Q: The target is an ADF-H domain-containing protein from Dinophyceae: MASGGGAADGGLFRRDGGVKVSSGLDVSDPGIAEAWAKVRTDSDAETWMLLEYEGKSKLKVRASGAGGAEELLASITDDQILFGGLRTKAGKFICLMCMGEDAGAMARGRAAAHKNAAVNALDGTIGEVCGKNKEEFSENLAKVEF

The starting antibody Fv, numbered sequentially along each chain, is: VH: QVQLQESGPGLVKPSETLSLTCTVSGFSVSDYPLHWVRQAPGKGLEWLGVIFISGVTKYNTPFTSRLTISVDTSKNQFSLKLSSVTAADTAVYYCARFDDVALDHWGQGTLVTVSS VL: EIVLTQSPDFQSVTPKEKVTITCRASQSVGKHLHWYQQKPDQSPKLLIKHATTLQSGIPSRFSGSGSGTDFTLTINSLEAEDAATYYCQQSFRLPLTFGQGTKLEIK

Predicted structure:
């Protein structure tokens, strides 16, 4: 296998190892790569996934599914900051960031500093859907078919 | 056990740079957002700024041109530099860490007097 | 900038009595409001976090309530050691801000 990371094809993400980036965000949970591989696969029914914080500096998969925006939005709460990714009907990959309205300043600052690392963990994304709260995120998500 | 300790000169001349160091134990400076707060004699608490785990800093508006917060992970320390000080910068300076919710541990504070 | 206004500024109280201190925010801060105790010549000590959660090691006579713009710190049976200045503080948006403080003295 991959014997120590440093593989060029993943950028900031490595198999089974912690990704050490300037932000300090840990995206090494193998569930992230596993879920993203399914979303990237055109023949797989799952088209979206969400990541949530485990503590201050680590992400894990929160949810994934095939039920479109309604299903995705049902799993978002106002007190969290979430990252994620989706595959559009055109086969493009979009990263997601939803900042819950009730998230405090320190959580928001942490998430802003982590954004690039989170995006890079989701290989192949070419655009983004962001929102400073669930309502704005929902409005922007509605512009994308997946 | 978690401890924070401020150190630095207690007297600084006007127009010079105030420089303080916070030495921590019981946790790593790389694991928590780290803050500086000050309190002028007889006055309330004033937040100065934060350094996030990523190294990104955010400063309170009056200090954005004069304040630098930095971290030295090898010494488990973080620092404050405030340039061009005046008598208005006389205060007790505290370092503090932010857990997931609030400023849960504070240093003992160090008085810095700005005087000719 | 979110301004926090405490009331009262000063209160002289008798031991064993119930004490309430209020904090009003200039805009909603949700539950991102915390309370600190500062005794003379000491650093602030966290009492209540997230409006209602008692910090580990803090006596149960302290409690917090509220959300949005109006918050209350309650000391249900004042003890002599509770003579201090109390501050509310919000962490909802930067810059972090503190109330002006409430000084409690024992009669």
């Amino acid at each position: 296998m991959a014997s120590g990371g440093g593989a060029a094809d993943g950028g900031l993400f490595r198999r089974d190892g912690g990704v050490k980036v300037s932000s300090g965000l840990d995206v090494s949970d193998p569930g992230i790569a596993e879920a993203w591989a399914k979303v990237r696969t055109d023949s797989d029914a799952e088209t979206w996934m969400l990541l949530e914080y485990e503590g201050k500096s680590k992400l894990k998969v929160r949810a994934s599914g095939a039920g479109g925006a309604e299903e995705l939005l049902a799993s978002i709460t106002d007190d969290q900051i979430l990252f994620g990714g989706l595959r559009t009907k055109a086969g493009k990959f979009i990263c997601l960031m939803c900042m819950g309205e009730d998230a405090g300043a320190m959580a928001r600052g942490r998430a802003a500093a982590h954004k690039n690392a989170a995006v890079n963990a989701l290989d192949g994304t070419i655009g983004e859907v962001c929102g400073k709260n669930k309502e704005e995120f929902s409005e922007n998500l509605a512009k994308v078919e997946f | 056990q978690v401890q924070l300790q401020e150190s630095g000169p207690g007297l600084v001349k006007p127009s010079e740079t105030l420089s303080l160091t916070c030495t921590v134990s019981g946790f790593s400076v790389s694991d928590y957002p780290l803050h500086w707060v000050r309190q002028a004699p007889g006055k309330g608490l004033e937040w100065l700024g934060v350094i996030f785990i990523s190294g990104v800093t955010k400063y309170n508006t009056p200090f954005t041109s004069r304040l630098t917060i930095s971290v030295d992970t090898s010494k488990n320390q973080f620092s404050l530099k405030l340039s061009s000080v005046t008598a208005a910068d006389t205060a007790v300076y505290y370092c503090a860490r932010f857990d997931d919710v609030a400023l849960d541990h504070w240093g003992q504070g160090t008085l810095v007097t700005v005087s000719s | 900038e979110i301004v926090l206004t405490q009331s009262p500024d000063f209160q002289s109280v008798t031991p064993k009595e119930k004490v309430t201190i209020t904090c009003r925010a200039s805009q909603s801060v949700g539950k991102h409001l915390h309370w600190y105790q500062q005794k003379p010549d000491q650093s602030p000590k966290l009492l209540i976090k997230h409006a209602t959660t008692l910090q580990s090691g803090i006596p149960s006579r302290f409690s917090g309530s509220g959300s949005g713009t109006d918050f209350t710190l309650t000391i249900n049976s004042l003890e002599a050691e509770d003579a201090a200045t109390y501050y509310c503080q919000q962490s909802f948006r930067l810059p972090l801000t503190f109330g002006q403080g409430t000084k409690l003295e024992i009669k």

A: All structures and binding outcomes here are computed predictions, not measurements.

Q: Does light-chain Phe92 to Asn make this a better binder?

A: No, a worse one is predicted. Phe92 rests against target Asp102 and makes a backbone hydrogen bond with target Ala105. Losing the ring's packing may hurt, but the variant has no reliable pose to confirm it.

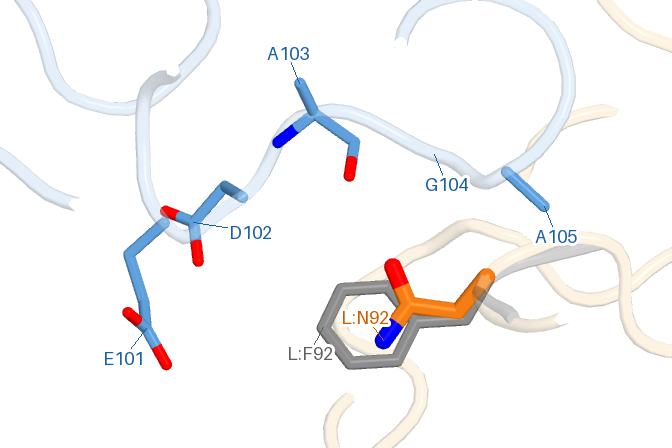
Light-chain Phe92 to Asn is overlaid on the earlier pose near target Glu101 to Ala105, with the old side chain gray, the new one orange and target residues blue. Dashes in these pictures mark polar contacts in a single prediction; the text goes by what most predictions agree on, which may be fewer bonds.

Q: After heavy-chain Tyr32 to Leu and Asp100 to Tyr, plus light-chain Ser91 to Lys, does the antibody bind more or less avidly?

A: Less avidly, the predictions suggest. Both heavy-chain residues originally touch target Lys56, while light-chain Ser91 bonds to target Ala105, backbone to backbone. The variant cannot be placed confidently, and no single mutation can be blamed.

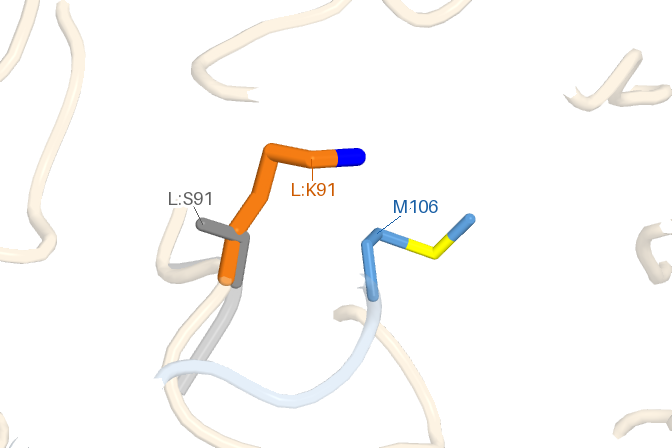
Light-chain Ser91 to Lys is overlaid on the earlier pose near target Met106.

Q: Is heavy-chain Tyr32 to Phe better, worse or the same as the best design so far?

A: About the same, as modelled. Either ring lies against target Lys56, so the hydroxyl seems dispensable. Tyrosine stays.

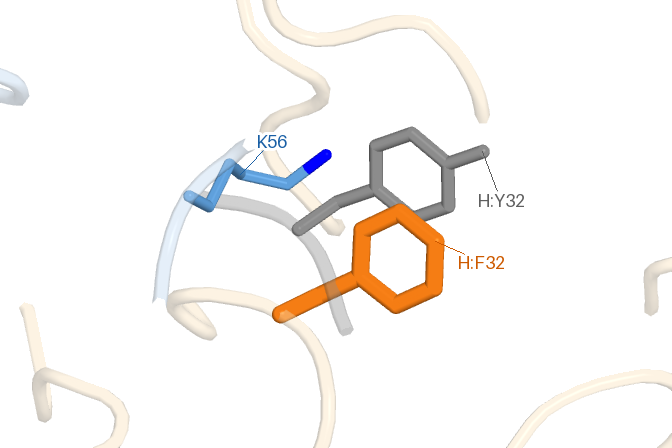
Heavy-chain Tyr32 to Phe is shown beside target Lys56.

Q: In what direction, if any, does heavy-chain Phe98 to Leu move binding?

A: Downward, by prediction. Phe98, in the third heavy-chain binding loop, presses against target Met106. Aromatic rings suit methionine's polarizable sulfur, and leucine may be a poorer partner, though its own contacts are uncertain.

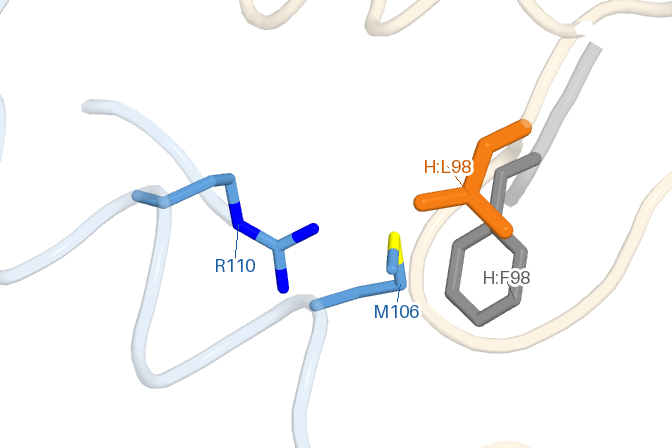
Heavy-chain Phe98 to Leu is shown with target Met106 and Arg110.

Q: Does light-chain Phe92 to Trp give a better or a worse binder?

A: A worse one is expected. The larger indole may not fit where phenylalanine meets target Asp102 and Ala105, but no dependable pose emerges to show that.

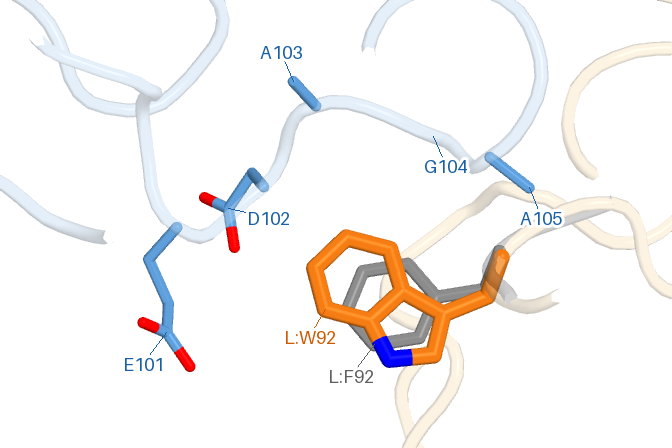
Light-chain Phe92 to Trp is overlaid on the earlier pose near target Glu101 to Ala105.

Q: Does heavy-chain Phe52 to His improve the binder?

A: No, predicted binding is about the same, and phenylalanine stays. It touches target Met106, Gly109 and Arg110, whereas histidine keeps only Met106 in a shifted pose. That may be the contact that matters most here.

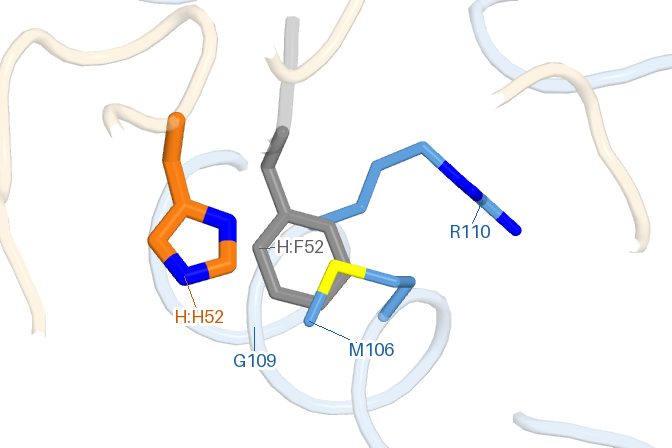
Heavy-chain Phe52 to His is shown with target Met106, Gly109 and Arg110.

Q: With heavy-chain Phe52 to Tyr, plus light-chain Ser91 to His and Arg93 to Ser, is binding tighter or weaker?

A: Weaker, as computed. Light-chain Arg93 hydrogen-bonds to the backbone of target Ala103 and lies against target Arg108 despite their like charges. Serine probably cannot reach as far, but the new geometry is uncertain and either other mutation could be responsible.

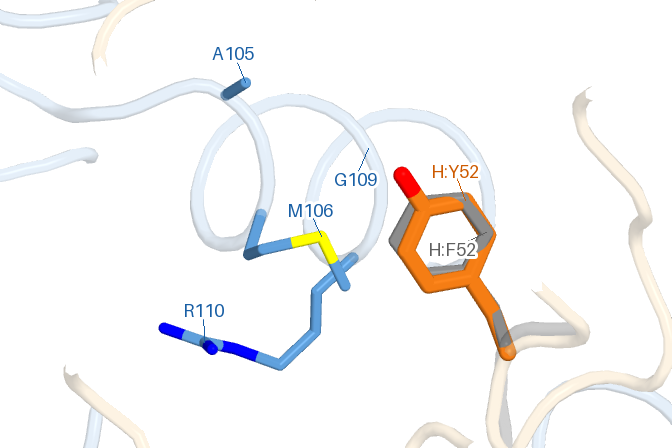
Heavy-chain Phe52 to Tyr is overlaid on the earlier pose near target Met106, Gly109 and Arg110.

Q: How does heavy-chain Phe52 to Gly, with light-chain Arg93 to Gly and Leu94 to Phe, compare with the best design so far?

A: It is predicted to be worse. The glycines remove side chains that touch target Met106 and Arg108 and may loosen their loops, while phenylalanine adds bulk where leucine meets target Ala105. No trustworthy pose results, and these effects cannot be separated.

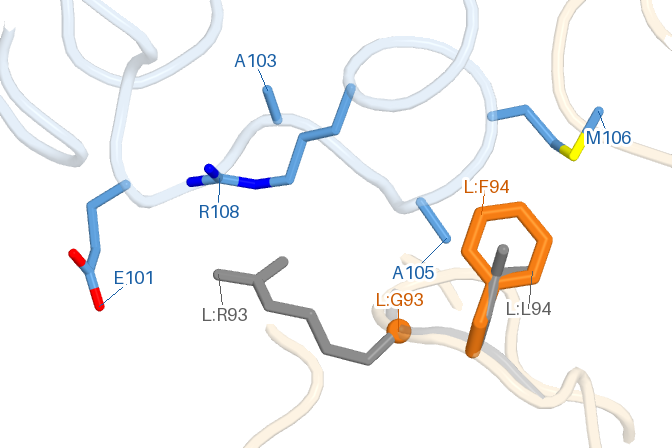
Light-chain Leu94 to Phe and Arg93 to Gly are overlaid on the earlier pose near target Ala103, Ala105 and Arg108.

Q: Which way does binding go with heavy-chain Ile53 to Arg and Asp100 to Arg, plus light-chain Thr53 to Glu?

A: Down, in the prediction. Originally, heavy-chain Ile53 grazes target Ser23, heavy-chain Asp100 touches target Lys56, and light-chain Thr53 has no lasting contact. Arginines near Lys56 could be repelled, though without a settled pose that is conjecture.

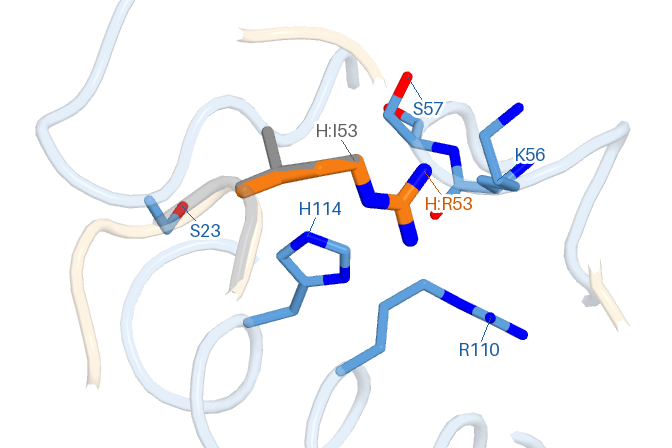
Heavy-chain Ile53 to Arg is overlaid on the earlier pose near target Ser23, Lys56 and Arg110.

Q: Does heavy-chain His35 to Trp turn this into a better or a worse binder?

A: A worse one, as modelled. His35 sits against target Met106, and tryptophan may overcrowd that spot, although its placement is unresolved. The starting design remains the best so far.

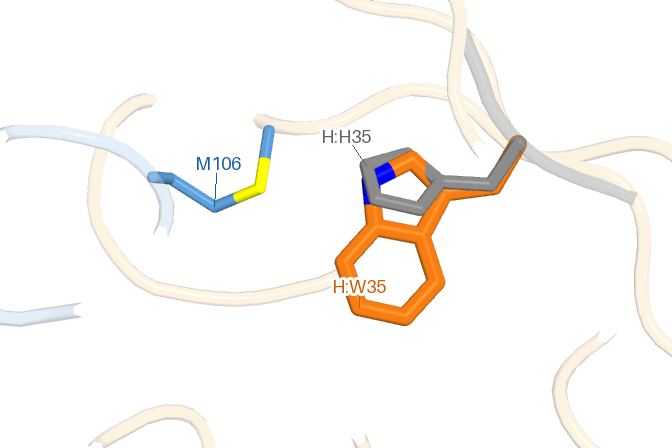
Heavy-chain His35 to Trp is overlaid on the earlier pose near target Met106.

Q: Does heavy-chain Pro33 to Glu make a better binder?

A: Yes, a far better one is predicted, and the mutation is carried forward. Proline only touches target Met106. Glutamate keeps that contact, lies along target Arg110, and forms salt bridges with both it and target Lys56. Heavy-chain Phe98 also gains a backbone hydrogen bond to that lysine. Pairing one carboxylate with two positive groups probably explains the gain.

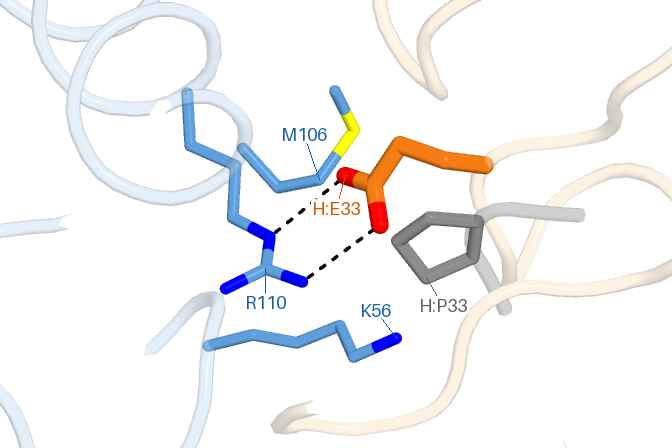
Heavy-chain Pro33 to Glu is shown with target Lys56, Met106 and Arg110.

Q: After heavy-chain Tyr59 to Phe, plus light-chain Ser91 to Ala and Arg93 to Gln, is binding more or less avid?

A: Far less avid, by prediction. Heavy-chain position 59 has no steady contact either way, and light-chain Ala91 keeps the backbone bond to target Ala105. Light-chain Gln93, however, loses arginine's hydrogen bonds to the backbone of target Glu101 and Ala103. The pose shifts, and heavy-chain Val50 leaves target Met106 while new contacts form with target Phe13 and Ala103. Losing arginine is the likeliest cause, though it is not tested alone.

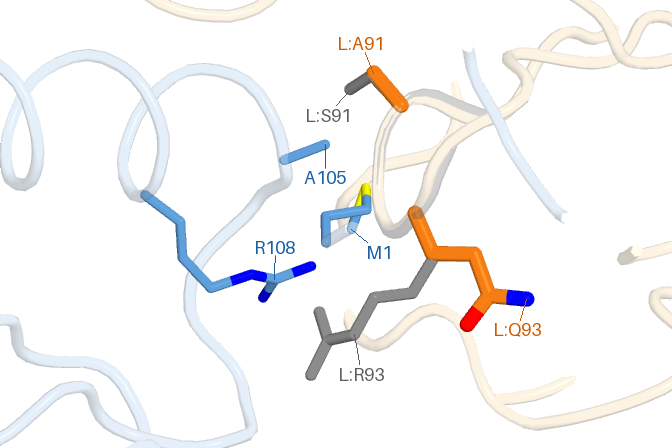
Light-chain Arg93 to Gln and Ser91 to Ala are shown near target Ala105 and Arg108, with the old binder overlaid on the new pose.

Q: Is light-chain Gln55 to Glu better, worse or the same?

A: About the same, as computed, and it is not kept. Neither residue steadily touches the target, so the added charge apparently finds no partner.

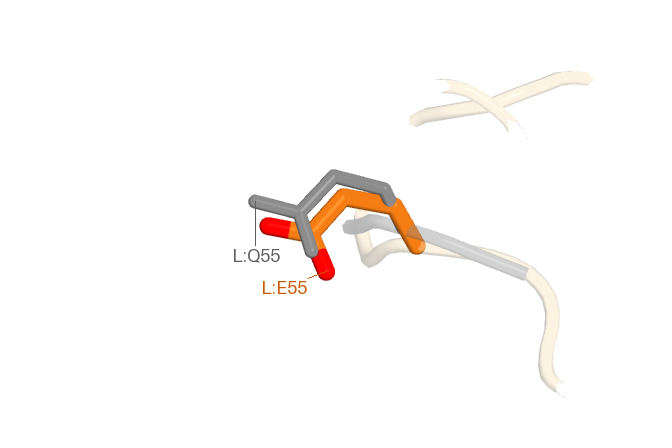
Light-chain Gln55 to Glu is shown with no target residue close enough to draw.

Q: In what direction do light-chain His32 to Asn, Phe92 to Asn and Leu96 to Phe move binding?

A: Upward, the prediction says, and all three are kept. Asn32 retains histidine's hydrogen bond to the backbone of target Asp102 but not its packing against target Gly104. Asn92 trades packing against target Asp102 for hydrogen bonds to the backbone of target Glu101 and Gly104, while its own backbone holds target Ala105 and adds target Arg108. Phe96 reaches target Met106, whereas leucine only brushes target Ala105. Nearby, light-chain Arg93 loses its bond to target Ala103.

Since Asn92 alone fares worse in the starting design, its value seems to depend on the accompanying mutations or on heavy-chain Glu33. No one mutation can take the credit.

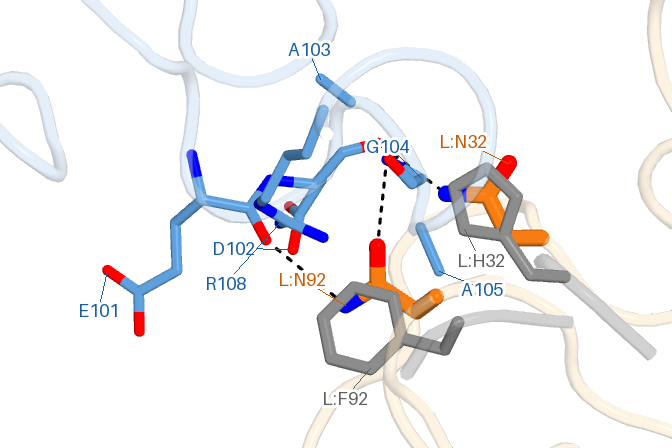
Light-chain Phe92 to Asn and His32 to Asn are shown with target Glu101 to Ala105 and Arg108.

Q: Do heavy-chain Asp31 to Asn, Tyr32 to Leu and Glu33 to Gln give a better or a worse binder?

A: A far worse one is predicted. The first two lose their faint contact with target Lys56. Gln33 cannot make glutamate's salt bridges and instead bonds to the backbone of target Ile126 in a different pose. The missing charge at position 33 plausibly unseats the antibody, though the other mutations may contribute.

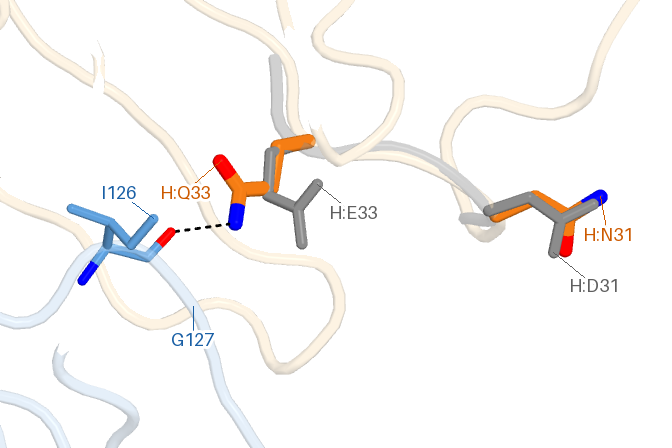
Heavy-chain Glu33 to Gln and Asp31 to Asn are shown near target Ile126 and Gly127, with the old binder overlaid on the new pose.

Q: Does heavy-chain Glu33 to Asp improve binding?

A: No, it is predicted to weaken it. Aspartate still touches target Met106 and pairs with target Arg110, but loses the salt bridge to target Lys56. Heavy-chain Asp100 takes over that bridge, yet the backbones of heavy-chain Phe98 and Asp99 lose their hydrogen bonds to the lysine, and Asp99 also releases the arginine. Charge alone seems insufficient without glutamate's extra methylene of reach.

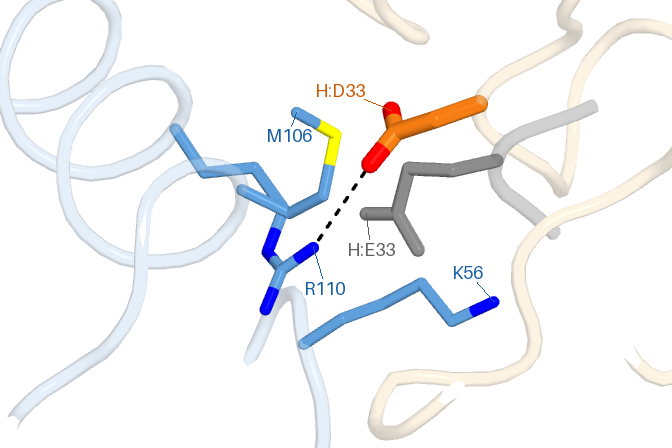
Heavy-chain Glu33 to Asp is shown with target Lys56, Met106 and Arg110.

Q: Which design is best overall?

A: The one combining heavy-chain Pro33 to Glu with light-chain His32 to Asn, Phe92 to Asn and Leu96 to Phe. It has a confidently modelled interface and is predicted to bind far better than the start: VH: QVQLQESGPGLVKPSETLSLTCTVSGFSVSDYELHWVRQAPGKGLEWLGVIFISGVTKYNTPFTSRLTISVDTSKNQFSLKLSSVTAADTAVYYCARFDDVALDHWGQGTLVTVSS VL: EIVLTQSPDFQSVTPKEKVTITCRASQSVGKNLHWYQQKPDQSPKLLIKHATTLQSGIPSRFSGSGSGTDFTLTINSLEAEDAATYYCQQSNRLPFTFGQGTKLEIK

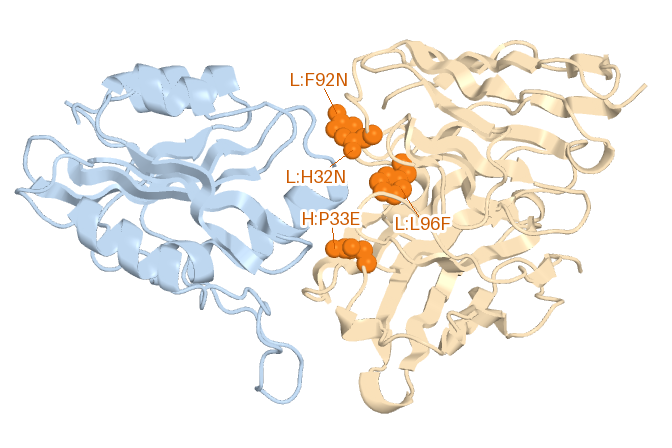
The final complex shows the target in pale blue, the binder in pale orange and the side chains changed from the start as orange spheres.

Q: What does this target want from a binder?

A: The predictions most clearly favor glutamate at heavy-chain position 33, with the charge and length to bridge target Lys56 and Arg110, supported by the backbones of heavy-chain Phe98 and Asp99. Around target Met106, they favor a snug, largely aromatic pocket of heavy-chain His35, Val50, Phe52 and Phe98 and light-chain Phe96. Along the target backbone from Glu101 to Ala105, they favor hydrogen bonds from light-chain Asn32, Ser91, Asn92 and Arg93 in combination, with light-chain Leu94 packing alongside.

They argue against shortening or neutralizing heavy-chain Glu33, replacing heavy-chain Phe98 with leucine, and putting tryptophan at heavy-chain position 35 or light-chain position 92. More tentatively, they also disfavor giving up light-chain Arg93 or adding positive charge near target Lys56.